The site on UPF0178 protein SAMEA3545291_00147 posed a mixed chemical problem: nonpolar helical side chains lay among lysines, next to loops bearing polar groups. A nanobody had to cover the greasy surface while finding partners for the charges and amides around it. All structures and binding outcomes described here came from computation, not measurement.

Target sequence: MQIFVDADACPVVDIVEKTARKYQIPVTLLCDTNHILTSGYSEVVVVGAGADAVDYKLISLCRRGDIVVTQDYGVAAMALGKSAYAIHQSGKWYTDENIDQMLMERHLNKKARRASHKNHLKGPKKRTEEDDERFAQSFEQLIKAALKETVKTYIP

Starting nanobody: QLQLQESGPGLVKPSETLSLTCTVSGGSVSAVNVIWSWIRQPPGKGLEWIGHILLNGVAEYNPSLENRVTISVDTSKNQFSLKLSSVTAADTAVYYCARLDIYPGRGEPRAYRGQGTLVTVSS

Modelled complex:
Amino acid sequence: MQIFVDADACPVVDIVEKTARKYQIPVTLLCDTNHILTSGYSEVVVVGAGADAVDYKLISLCRRGDIVVTQDYGVAAMALGKSAYAIHQSGKWYTDENIDQMLMERHLNKKARRASHKNHLKGPKKRTEEDDERFAQSFEQLIKAALKETVKTYIP
Amino acid sequence: QLQLQESGPGLVKPSETLSLTCTVSGGSVSAVNVIWSWIRQPPGKGLEWIGHILLNGVAEYNPSLENRVTISVDTSKNQFSLKLSSVTAADTAVYYCARLDIYPGRGEPRAYRGQGTLVTVSS
Repeated sequence: MQIFVDADACPVVDIVEKTARKYQIPVTLLCDTNHILTSGYSEVVVVGAGADAVDYKLISLCRRGDIVVTQDYGVAAMALGKSAYAIHQSGKWYTDENIDQMLMERHLNKKARRASHKNHLKGPKKRTEEDDERFAQSFEQLIKAALKETVKTYIP
Repeated sequence: QLQLQESGPGLVKPSETLSLTCTVSGGSVSAVNVIWSWIRQPPGKGLEWIGHILLNGVAEYNPSLENRVTISVDTSKNQFSLKLSSVTAADTAVYYCARLDIYPGRGEPRAYRGQGTLVTVSS
């Protein structure tokens, strides 16, 4: 089990690393050449710039029982297809049951923002300390669930 | 060769504490990226996960047992242990200790399990 983070514009990297360290789980941060990161805990994988370069590399590395942190619905769907876990930066778990609804919500929000191009609607709400705490609690629960399922799967 | 061996009383009276020890040989209880687990199999039933612990003391327990169970590690003896308090006949089972390597590099998780020890709870 390891954790992959689509680290381009990801506001929860520090939370992921802190929690993963508690459970001794390796973290890999993926970023493009325009958003190069450094970390004292995580491995950093830098990929070439491009619309899907980070996504492709992340999924090529992802294996059964791994955890993926992403805001990209397509990446989450591919992770679920590999029997990995996926979580949004809001703390929502991606599941086979909710993945279509989450895609629809993202599509509708993107459409509403385009329709408000004349500054009629406000953009997405800024992250708060409560949003960070919600993610931290949800992410730790996901780790616990993933570890428990791994024990059940691999101990005959 | 890594081996796990359960030891402890085979018979425990109701209301007492079940206490088991897993002795690790051919490997270290101080291994990193490993979880140390206890599981049991009641007669005629499937395997039930009791709980697990990491070397740093972070533990998780089955919610149905969590108020009665403690798992601990003794690095000086290369052992980890189970205590289950206030036992009843429902706690009669074969008890197994296990190791799970959760990050074996590029490989799949690997599991090692003891042979099991029968614990009977009888008045």

Residues are numbered sequentially along each chain, not by an antibody scheme. Every mutation was in the nanobody, and each variant was built on and compared with the reference, the best design up to that point.

## Glu60 to Asn

Mutating Glu60 to Asn in CDR2 was predicted to impair binding. The glutamate had packed against target Lys144 and formed a salt bridge with it, which a shorter, neutral amide cannot reproduce. The variant could not be placed reliably on the target.

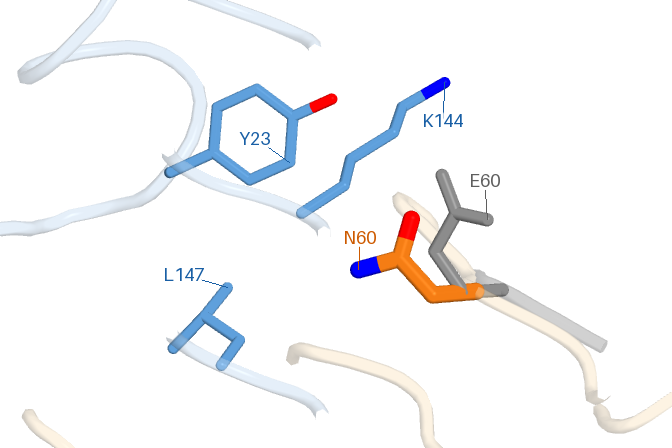
Glu60 (gray) to Asn (orange), with target Tyr23, Lys144 and Leu147 in blue. Each close-up shows one of several predicted models, with close polar atoms joined by dashes; only those that persist from model to model count as bonds in the text.

## Pro109 to Gly

Pro109 to Gly, in CDR3, was predicted to destabilize the complex. The proline ring had rested on target Thr150 and Tyr154. The new pose was uncertain, but glycine probably sacrificed both packing surface and loop stiffness.

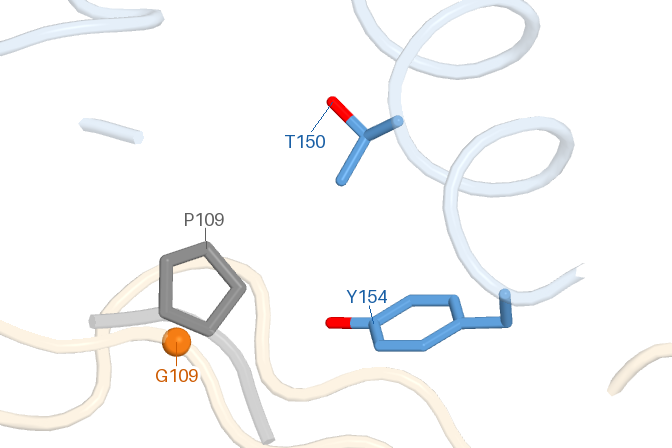
Pro109 to Gly, with target Thr150 and Tyr154.

## Glu60 to Phe

Changing Glu60 to Phe was predicted to be deleterious. No dependable pose emerged. An aromatic ring can lie along a lysine's carbon chain, but it offered target Lys144 no opposite charge.

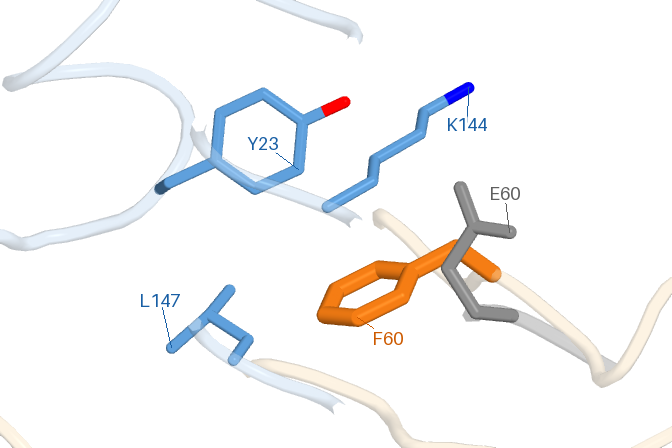
Glu60 to Phe, with target Tyr23, Lys144 and Leu147.

## Ser37 to Trp

In CDR1, Ser37 to Trp was predicted to impair binding. Serine had only grazed target Val151 and Ile155. The bulky indole may not have fitted that space, though the modelled arrangement was too uncertain to tell.

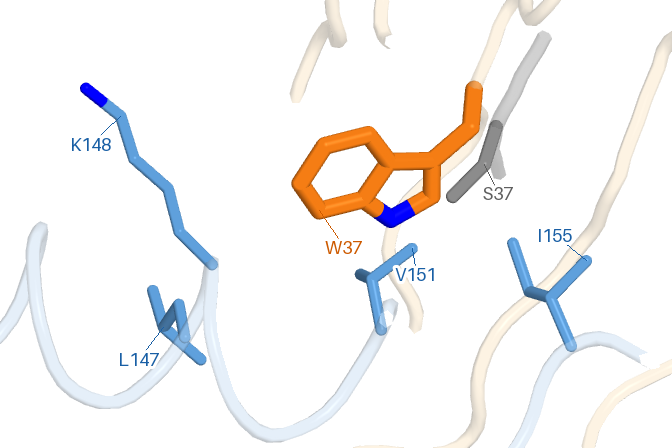
Ser37 to Trp, with target Leu147, Lys148, Val151 and Ile155.

## Leu54 to Ile

Leu54 to Ile, in CDR2, was predicted to be neutral and was not kept. Both isomers packed against target Tyr23. Target Leu147 exchanged nanobody His52 and Ile102 for Ile35, while nanobody Leu55 reached target Gln24, so gains and losses apparently balanced.

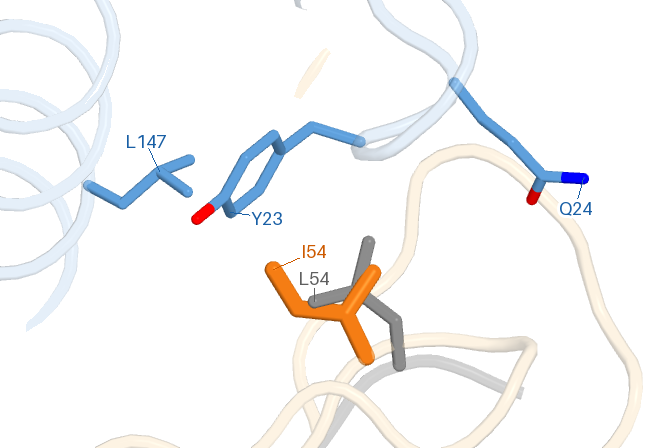
Leu54 to Ile, with target Tyr23, Gln24 and Leu147.

## Tyr103 to Phe and Pro109 to Ala

Together, the CDR3 mutations Tyr103 to Phe and Pro109 to Ala were predicted to destabilize the complex. The tyrosine had lain against target Gln2 and Pro26, and the proline against target Thr150 and Tyr154. The variant had no trustworthy pose, and the effects of losing the hydroxyl and the proline ring could not be separated.

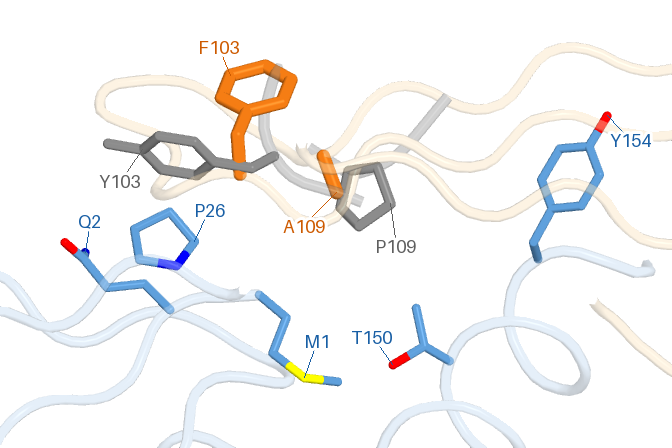
Tyr103 to Phe and Pro109 to Ala, with target Gln2, Pro26, Thr150 and Tyr154.

## Gly107 to Gln

Gly107 to Gln, in CDR3, was predicted to leave binding about unchanged. Either residue merely brushed target Arg63. The backbone of nanobody Gly105 gained a hydrogen bond to that arginine without evident benefit, and the reference stood.

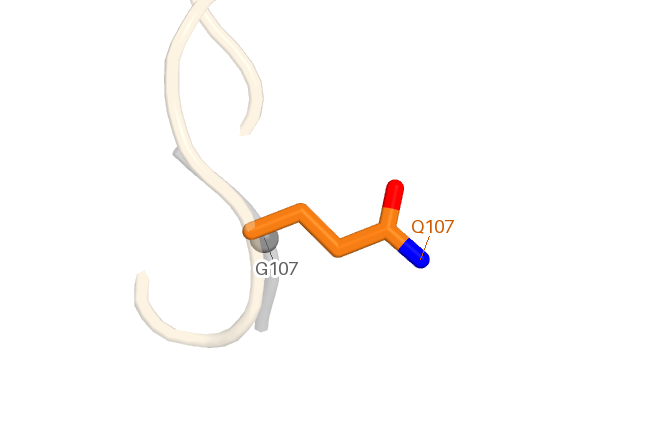
Gly107 to Gln, with no target residue near enough to draw.

## Glu60 to Asn and Leu100 to Ile

Combining Glu60 to Asn with Leu100 to Ile was predicted to be deleterious. The CDR3 leucine had nestled against target Thr150, Val151 and Tyr154, but the new contacts were unresolved. Since Asn60 alone had been unfavorable, plausibly through losing the salt bridge, isoleucine's own effect remained unknown.

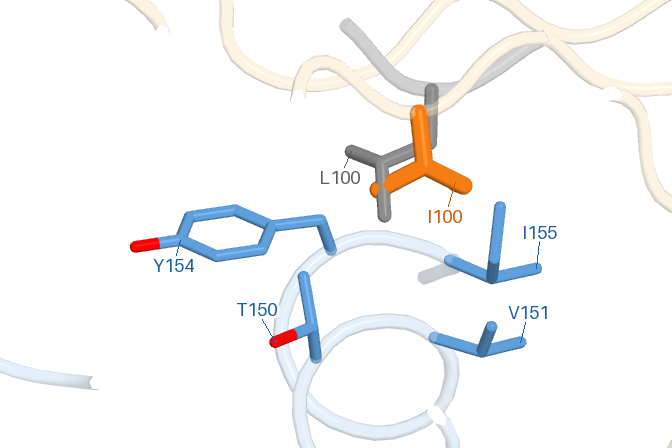
Leu100 to Ile, with target Thr150, Val151, Tyr154 and Ile155.

## Glu60 to Tyr

Glu60 to Tyr was predicted to impair binding. The pose was unreliable, but a phenolic hydroxyl seemed no substitute for the carboxylate that had paired with target Lys144.

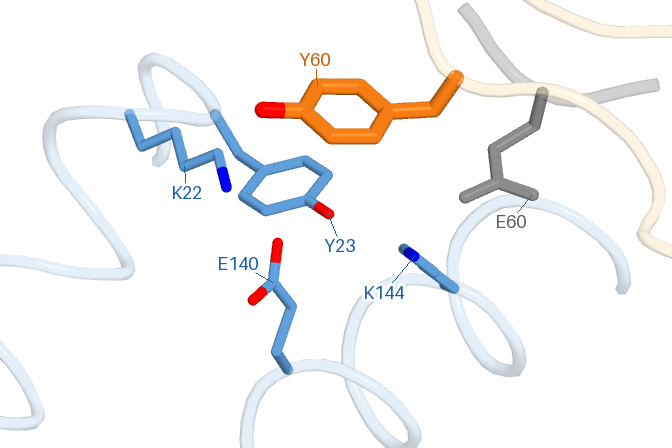
Glu60 to Tyr, with target Lys22, Tyr23, Glu140 and Lys144.

## Leu100 to Asp

Mutating Leu100 to Asp was predicted to destabilize the complex severely. No credible pose was found. Leucine's place against target Thr150, Val151 and Tyr154 was largely nonpolar, so aspartate would probably lose packing and pay heavily to shed water from its charge.

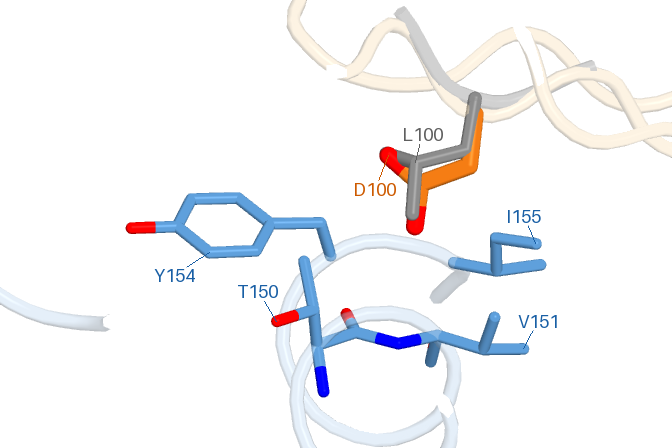
Leu100 to Asp, laid onto the reference pose, with target Thr150, Val151, Tyr154 and Ile155.

## Glu60 to Arg

The charge reversal Glu60 to Arg was predicted to be deleterious. Its contacts could not be established, though arginine might repel target Lys144. Like Asn, Phe and Tyr, it removed the negative charge, the simplest explanation for all of these results.

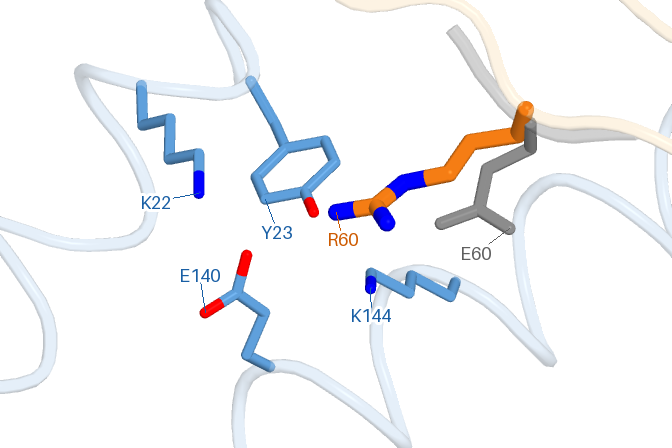
Glu60 to Arg, laid onto the reference pose, with target Lys22, Tyr23, Glu140 and Lys144.

## Leu55 to Asn

In CDR2, Leu55 to Asn was predicted to improve binding greatly. Leucine had made no lasting target contact, whereas asparagine hydrogen-bonded to target Gln24. Nanobody Asn33 also gained a hydrogen bond to that glutamine's backbone, while nanobody Ala111 lost its packing against target Tyr154. An amide, able to donate and accept hydrogen bonds, probably suited this polar loop better than an idle hydrocarbon. This variant replaced the starting design as the reference.

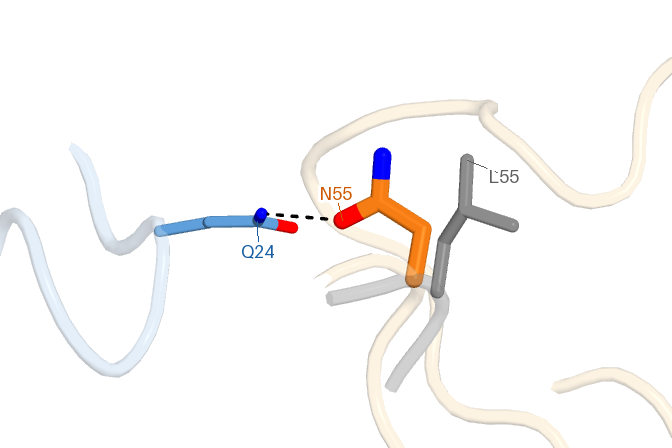
Leu55 to Asn, with target Gln24.

## Asn33 to Phe and Ile102 to Gly

Asn33 to Phe in CDR1, paired with Ile102 to Gly in CDR3, was predicted to be strongly deleterious. Phenylalanine lay against target Gln24 and Pro26 but lost the hydrogen bond to the Gln24 backbone. Glycine kept neither isoleucine's packing against target Leu147 nor its main-chain hydrogen bond with target Met1, perhaps because the loop loosened. Nanobody Tyr103 shifted from target Gln2 to Met1, and nanobody Leu54 and Pro109 parted from target Gln24 and Thr150, respectively. Neither mutation could be blamed alone.

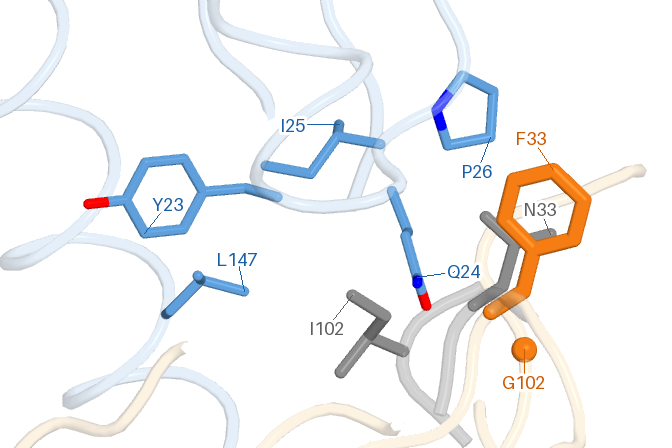
Asn33 to Phe and Ile102 to Gly, with target Gln24, Ile25, Pro26 and Leu147.

## Arg106 to Gly

Arg106 to Gly, in CDR3, was predicted to stabilize the complex. The hydrogen bond to target Arg63 came from the backbone and survived, although nanobody Glu108 stopped packing against target Tyr154. The contacts did not explain the gain, but removing a positive charge near the target arginine may have eased repulsion. Gly106 joined Asn55 in the reference.

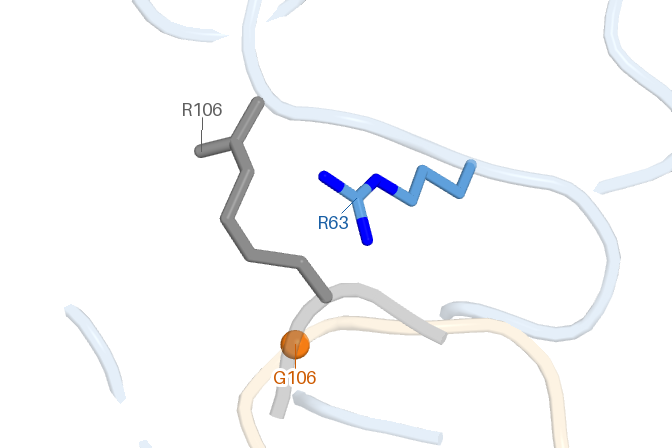
Arg106 to Gly, with target Arg63.

## Val32 to Leu

The CDR1 mutation Val32 to Leu was predicted to be neutral. Both side chains only skimmed target Gln24, so the extra carbon apparently added little. The reference kept valine.

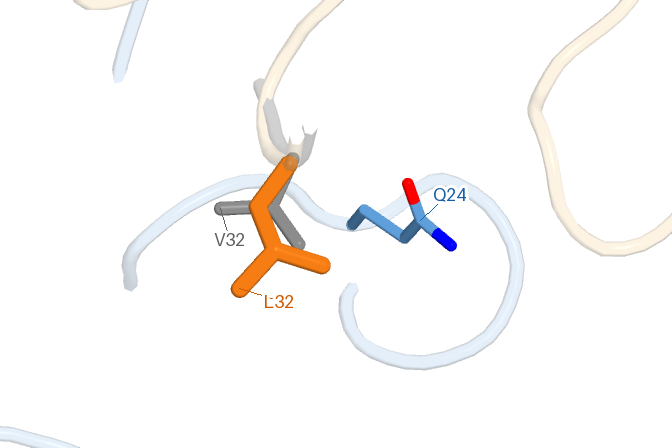
Val32 to Leu, with target Gln24.

## Asn33 to Gln and Ile35 to Leu

Asn33 to Gln and Ile35 to Leu, both in CDR1, were jointly predicted to be beneficial. Asparagine had bonded to the backbone of target Gln24 and touched target Pro26. Glutamine instead packed against Gln24 and hydrogen-bonded to it through its own backbone. Leucine retained the contact with target Val151 and added Leu147. Elsewhere, nanobody Leu100 picked up packing against target Tyr154, and nanobody Tyr103 a hydrogen bond to target Gln2. Fuller coverage of the helix may have helped, but neither mutation was tested alone. Both were carried forward.

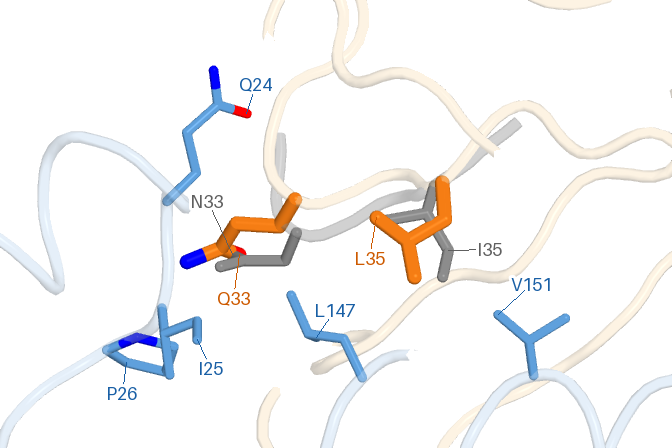
Asn33 to Gln and Ile35 to Leu, with target Gln24, Pro26, Leu147 and Val151.

## What the target wanted

The best design carried Gln33, Leu35, Asn55 and Gly106. Its interface was modelled with confidence, and it was predicted to bind far better than the start.

Final nanobody: QLQLQESGPGLVKPSETLSLTCTVSGGSVSAVQVLWSWIRQPPGKGLEWIGHILNNGVAEYNPSLENRVTISVDTSKNQFSLKLSSVTAADTAVYYCARLDIYPGGGEPRAYRGQGTLVTVSS

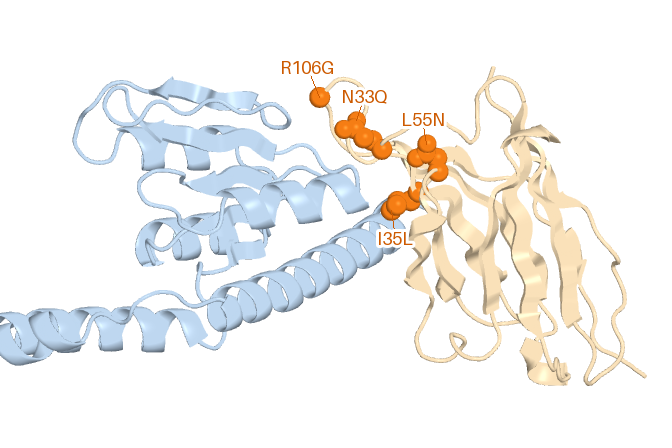
The final complex, with the target pale blue, the nanobody pale orange and side chains that differ from the start as orange spheres.

The predictions favored nonpolar side chains over target Leu147, Thr150, Val151 and Tyr154, supplied by nanobody Leu35, Trp49, Leu100, Ile102 and Pro109. Single mutations supported Leu100 and Pro109 most directly. Around this patch, they favored matched polar groups: an acid at nanobody position 60 for target Lys144, and a small amide at position 55 for target Gln24. Nanobody positions 33, 102 and 106 hydrogen-bonded to target loops through their backbones, and at 106 glycine was preferred to arginine.

The predictions argued against removing the acid at nanobody position 60, putting one at 100, placing tryptophan at 37, swapping Pro109 for glycine, or combining an aromatic ring at 33 with glycine at 102.